# Nanobody design against spore protease YyaC

The target, spore protease YyaC from Bacillota: MFFDTDVVGRTYFGDPLSSAHLGVTLASLPLKPHIDIVCVGTDRSTGDSLGPFIGSALVKRQKDGLLPPNVTVHGTIHEPVHALNLEKTVERINSENRESTIIAIDACLGRVKSIGYISVKRGPLHPGTGVSKQLPTVGHYHIIGVVNVAGFMEHVVLQNTRLSLVIQMADVITEALTMCLGNHLSEAEVAPGSYQNV

The starting nanobody, numbered sequentially along its chain: QVQLQESGGGLVQPGGSLRLSCAASGLIANFKFKSWYRQAPGKERELVATTFSGRGTAQYADSVKGRFTISRDNAKNTVSLQMNSLKPEDTAVYYCNLAGGVTVTGPAYWGQGTQVTVSS

Predicted structure:
């Protein structure tokens, strides 16, 4: 296999360390103070729903106080980010005139051996890799999950992708992002001998 | 810039124990992730154990679960790895890692590593 130099980290969703490994990987990136998470996909097939599941879960976690307000989530089951609105979504993020890191998330199709693997990569997502649709590029970093085999009749493959796989991969990615982006300083603020108690 | 220094490596017989320690020049409590990685000759670096400050529990690779224990001491500013029931396949360079710092713009920090050799 051709090694992709843009890969920062990779894990299998079934690995007991999967979320922790992705969390460490994401936390190692030079992220800016504002984070825009762009979850690409639709609920029209299980294979395209990875992004929307993650987005919906992250919005819920933010409502529950697990993610700070400097994280903005784009793309949910109810309000998906897809081909028709991706460009407007990116334009809206850019109009905020703030320094933000955009992390794009999408599913793809790949080799049988790659099914269930999740990669964090540098550079923009090229949506449609492993699917037939052409989309504008998005993000400074991206997370890609291989949900099924690439090749013949990819529309049928996406429709027949096991929902249980997509949900489990979404759970891993959601947890990793929550660990990476969630409120950090509670331990440091309460620990004896923290930097504030000179 | 945080500097990390591992210690406690060495040569040990199968079934033996070692305790690795990682000293940091910056406060470890300011990092969400405190981790140990290892790299055996000819293999890729792998995550062995990690602890996450927000959740409290440690997580381990299947190959070391039940034998290795990661711990942190915020007062002494150290991260440790207790390694029991060591096997030849545990032979590797072990690296301390801190990630998820106070500023989200900060990189992960790595130590230079300490050699662990398990041989009869």

All structures and binding outcomes described here were predicted by computation, and none was measured in an assay.

## 1. S53R and V102L

With S53R in CDR2 and V102L in CDR3, the nanobody outperformed the starting design in silico and became the reference, the design on which further changes were made. Ser53 had rested against target Glu187 and Val102 had grazed target His184, yet neither replacement held a steady contact. Elsewhere, framework Tyr37 gained a hydrogen bond to target His21 and framework Leu47 met target Ala20, while hydrogen bonds to the target backbone at Met179 and Leu31 disappeared. Neither change could be credited alone.

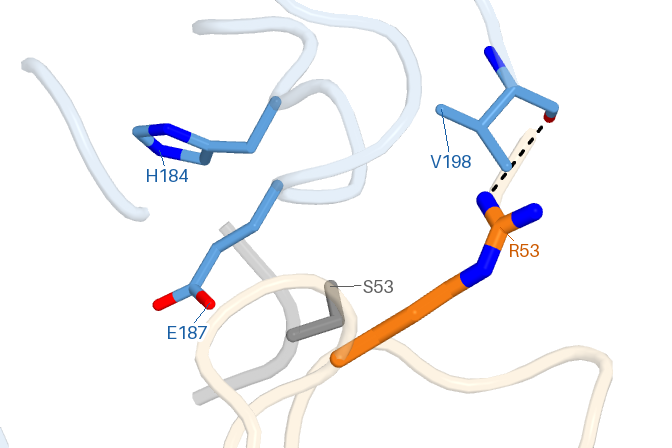
S53R, with the old side chain gray, the new one orange, and target His184, Glu187 and Val198 blue. In every panel, a dashed line is a polar contact in that particular model; the text goes by what most predictions agree on, which may be fewer bonds.

## 2. R53F and N97Y

The pair R53F and N97Y underperformed the reference in silico. Phe53 lay along the target loop from His184 to Glu187, and Tyr97 in CDR3 firmed up a faint contact with target Val24. The framework contacts gained in trial 1 were lost. An aromatic ring may have suited this acidic loop less than arginine, but the changes were not separated.

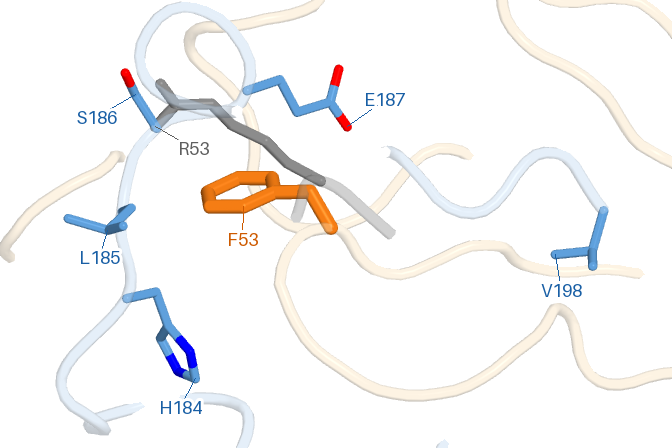
R53F beside target His184, Leu185, Ser186 and Glu187.

## 3. F33Y

F33Y, in CDR1, underperformed by a wide margin in silico. Phe33 had covered target Gly23, Val24, Ala27 and Met179, a nonpolar patch spanning two helices. Tyrosine lost the Met179 contact, suggesting that its added hydroxyl fitted this patch poorly.

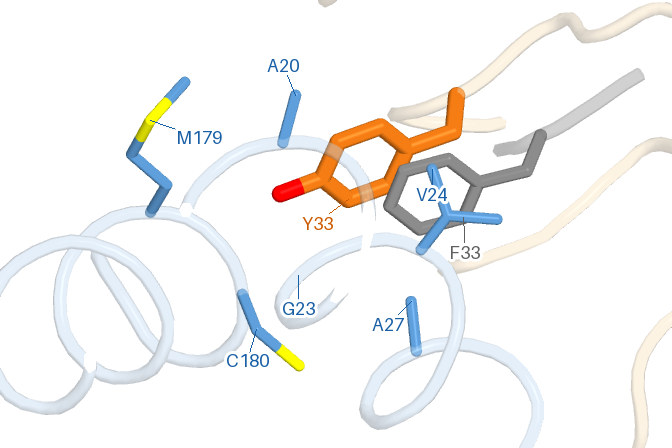
F33Y among target Gly23, Val24, Ala27 and Met179.

## 4. G100D

In silico, the CDR3 change G100D greatly underperformed the reference. Aspartate, like glycine, only brushed target Ala27, but the nanobody shifted and framework Tyr37 left target His21. The loop may have needed glycine's small size or backbone freedom.

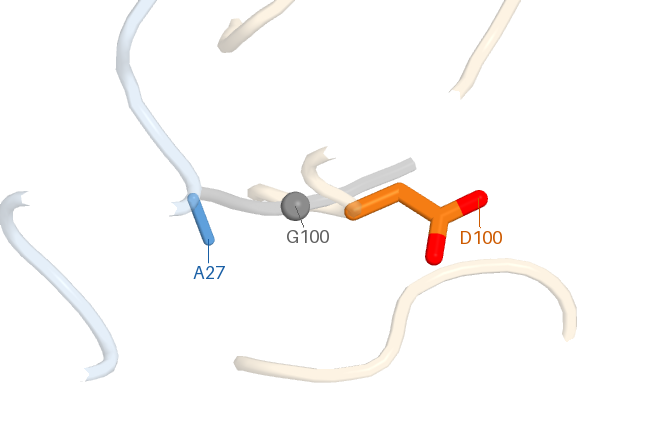
G100D next to target Ala27.

## 5. A99Y and A108S

Combining A99Y and A108S in CDR3 gave a design that heavily underperformed in silico. Ala99 had sat lightly by target Val24 and Ala27, and Ala108 against target Ser28. The variant could not be placed reliably on the target. Crowding by tyrosine was plausible, although the serine may also have contributed.

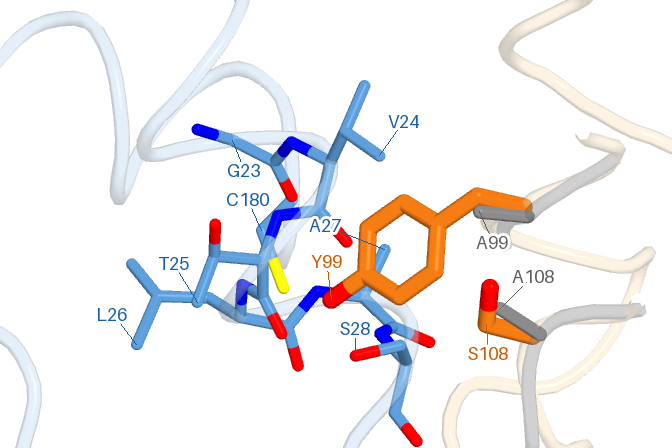
A99Y and A108S laid onto the earlier design's pose, near target Val24, Ala27 and Ser28.

## 6. T105W

The CDR3 change T105W underperformed in silico. Tryptophan kept threonine's contact with target Leu31 and also reached target Lys32 and Leu181, but the nanobody moved. Accommodating the large ring may have cost more than the extra contact returned.

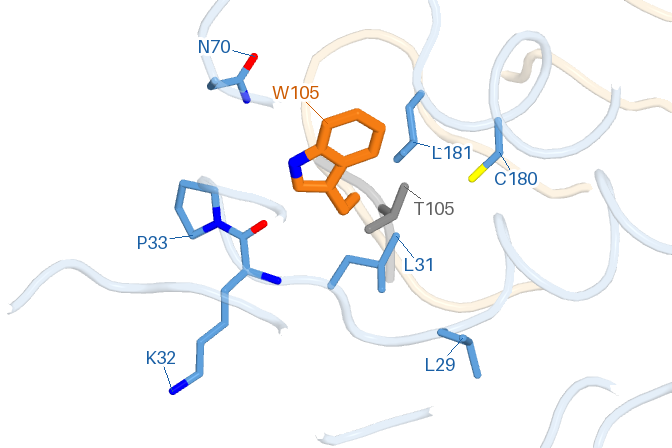
T105W with target Leu31, Lys32 and Leu181.

## 7. G100Q and L102M

Together, G100Q and L102M underperformed the reference severely in silico. Gly100 had only skimmed target Ala27 and Leu102 had no steady partner, yet replacing them left no dependable binding orientation. This pointed to an effect on the shape or fit of CDR3.

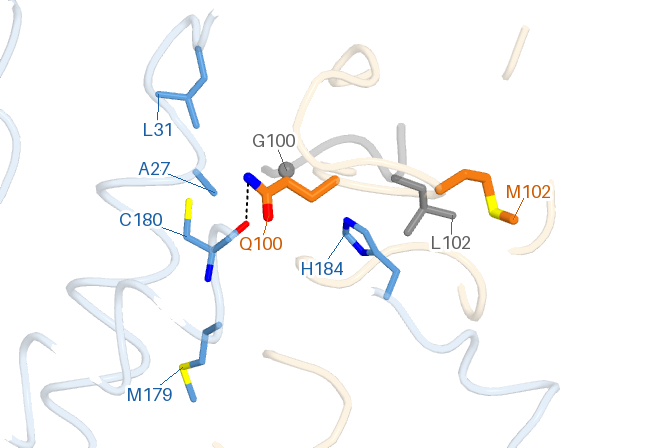
G100Q and L102M near target Ala27, Leu31, Cys180 and His184.

## 8. G100Q

Made alone, G100Q also greatly underperformed in silico, again without a reliable placement. The glutamine was therefore enough to cause such a loss without L102M. Because it is neutral, charge alone was an unlikely explanation for the sensitivity of binder position 100.

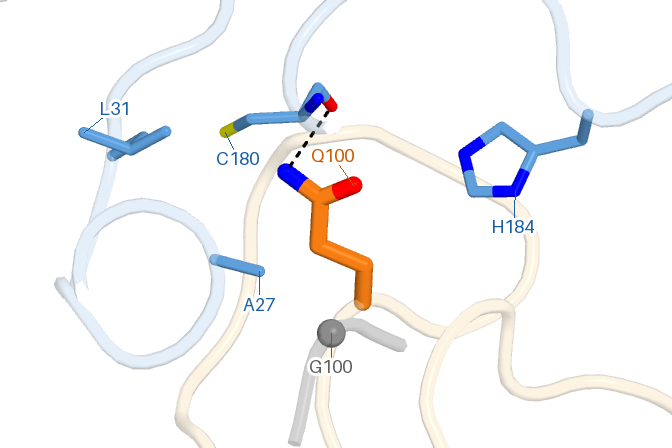
G100Q with target Ala27, Leu31, Cys180 and His184.

## 9. R55S

R55S, in CDR2, roughly matched the reference in silico and was not kept. The nanobody shifted, but neither residue held a steady contact. Arg55 had formed a salt bridge with target Glu175 in the starting design, and its absence from the reference may explain why serine cost so little.

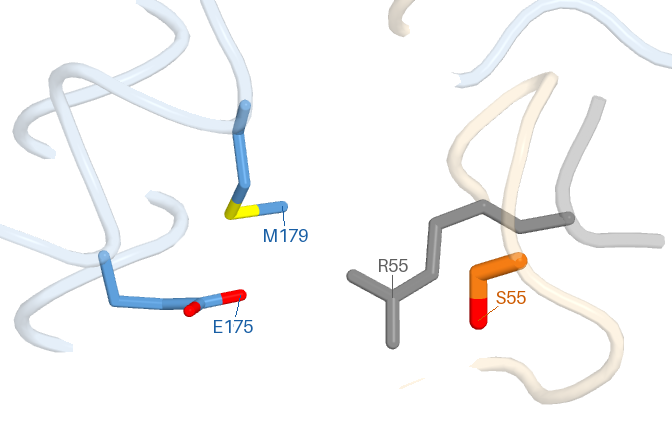
R55S near target Glu175 and Met179.

## 10. G100N and G106D

The variant carrying G100N and G106D underperformed markedly in silico. Asn100 stayed at the edge of target Ala27, while Asp106 lost glycine's light contact with target Ala27, Ser28 and Leu29. The nanobody also shifted, bringing framework Asp62 near the like-charged target Asp15. Both repulsion and reduced loop flexibility could have contributed.

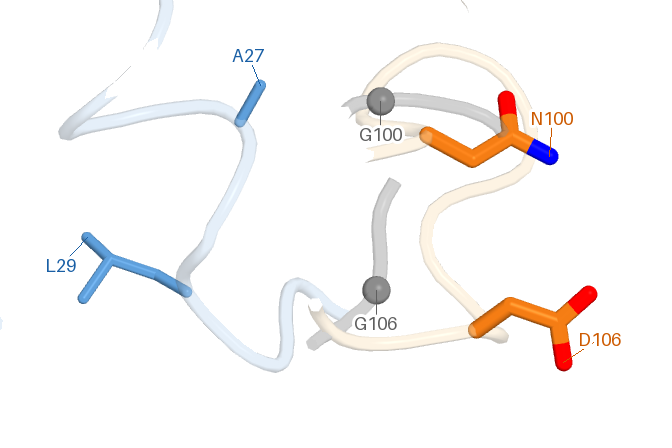
G100N and G106D beside target Ala27 and Leu29.

## 11. T50I and A108K

T50I in CDR2, paired with A108K in CDR3, underperformed by a large margin in silico. Ile50 pressed more closely on target Ala20 than threonine had, while Lys108 traded target Ser28 for Val24. The larger side chains may have forced the accompanying shift of the nanobody, but their separate effects were unknown.

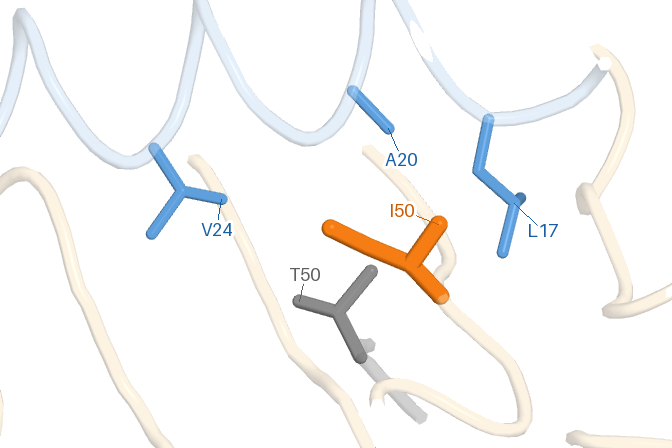
T50I with target Leu17, Ala20 and Val24.

## 12. G100D and A108T

With G100D and A108T, the design greatly underperformed in silico. The original residues had lain by target Ala27 and Ser28, whereas the variant had no trustworthy placement. G100D had already been very costly alone, so this said little about threonine.

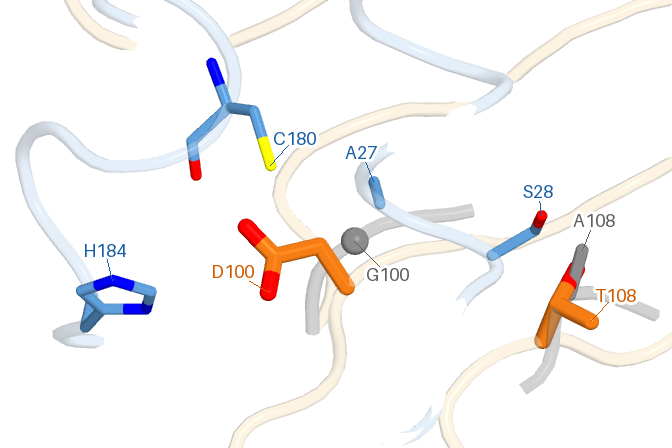
G100D and A108T near target Ala27 and Ser28.

## 13. F33M

F33M strongly underperformed the reference in silico. Methionine retained target Gly23 and Val24 but lost Ala27 and Met179, and the nanobody moved. A flexible hydrophobic chain apparently could not span the helices as the flat phenyl ring had.

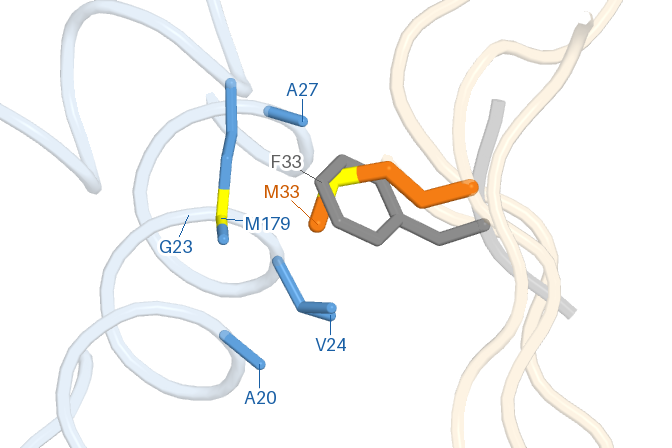
F33M among target Gly23, Val24, Ala27 and Met179.

## 14. F52H

The CDR2 change F52H outperformed in silico, and this design became the reference. Histidine kept phenylalanine's contacts with target Met179 and His184 and added a hydrogen bond to the Met179 backbone. A polar ring probably suited this helix end, where backbone carbonyls often lack partners.

As the nanobody shifted, its Lys34 formed a salt bridge with target Glu187 and its Arg53 bonded to the backbone of target His184. Framework Tyr37 left target His21, so that loss, seen in several weaker variants, did not by itself dictate an outcome.

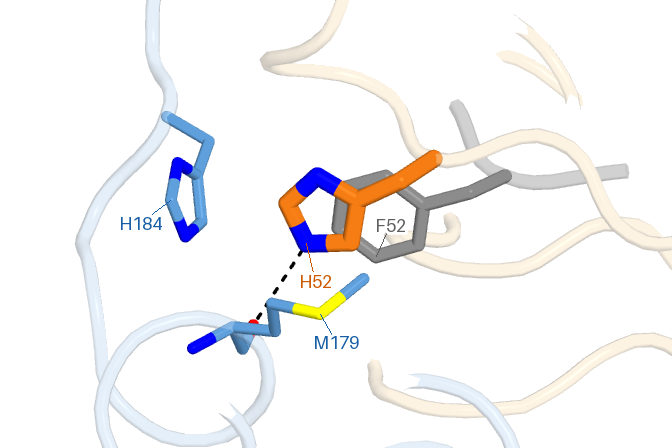
F52H beside target Met179 and His184.

## 15. F33N

F33N underperformed the new reference by a wide margin in silico. Without the ring that had covered target Gly23, Val24, Ala27 and Met179, no reliable complex emerged. Asparagine was probably too small and polar for this patch.

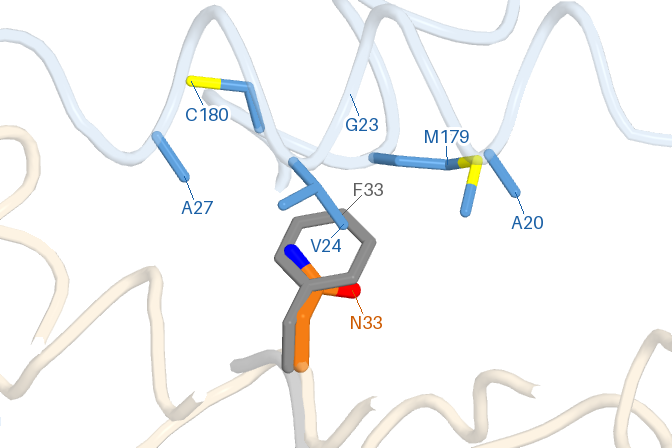
F33N with target Gly23, Val24, Ala27 and Met179.

## 16. P107G

P107G, in CDR3, outperformed the reference in silico and was kept. Proline had only grazed target Ser28, whereas glycine formed backbone-to-backbone hydrogen bonds with target Ala27 and Leu29. Proline lacks an amide hydrogen and restricts the chain, so glycine probably supplied both a donor and the freedom to align it. Framework Tyr37 also regained target His21 and met target Val24.

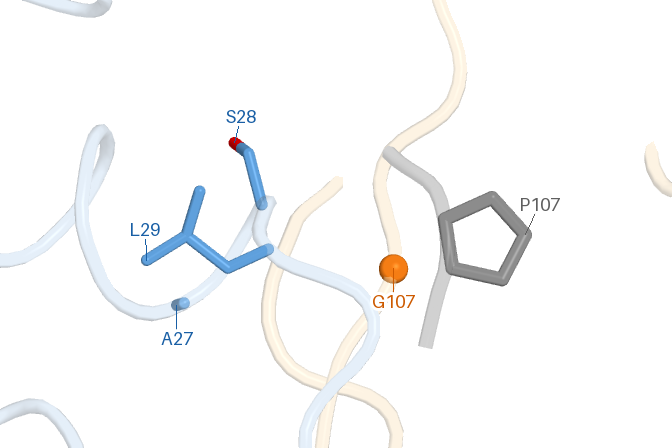
P107G alongside target Ala27, Ser28 and Leu29.

## What the predictions favored

The best design came from trial 16, carried F52H, S53R, V102L and P107G, and far outperformed the start in silico, with a confidently modelled interface.

Its sequence: QVQLQESGGGLVQPGGSLRLSCAASGLIANFKFKSWYRQAPGKERELVATTHRGRGTAQYADSVKGRFTISRDNAKNTVSLQMNSLKPEDTAVYYCNLAGGLTVTGGAYWGQGTQVTVSS

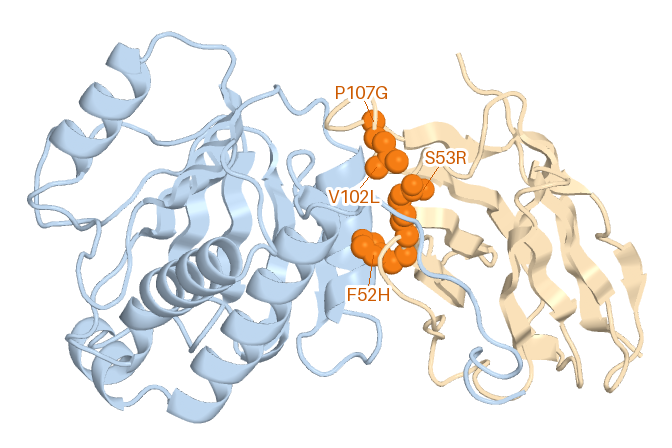
The whole final complex, with the target pale blue, the binder pale orange, and side chains that differ from the start as orange spheres.

On the target's nonpolar helical patch, the predictions favored phenylalanine at binder position 33, with framework Tyr37 and Leu47 nearby around target His21. At binder position 52, they favored a ring that could also hydrogen-bond to the backbone of target Met179.

Around target Glu187, the best model placed positive charge from binder Lys34, Arg53 and Arg72, although S53R was never tested alone. Binder Arg55 paired with target Glu175, but had been dispensable in an earlier reference.

In CDR3, the predictions favored glycine at positions 100 and 107, the latter pairing with the target backbone. Small residues at 99, 106 and 108 also seemed preferable, though the evidence came only from paired changes.

The changes to avoid were tyrosine, methionine or asparagine at binder position 33, any of the tested side chains at 100, and tryptophan at 105. Extra contact from bulkier residues did not by itself improve predicted binding.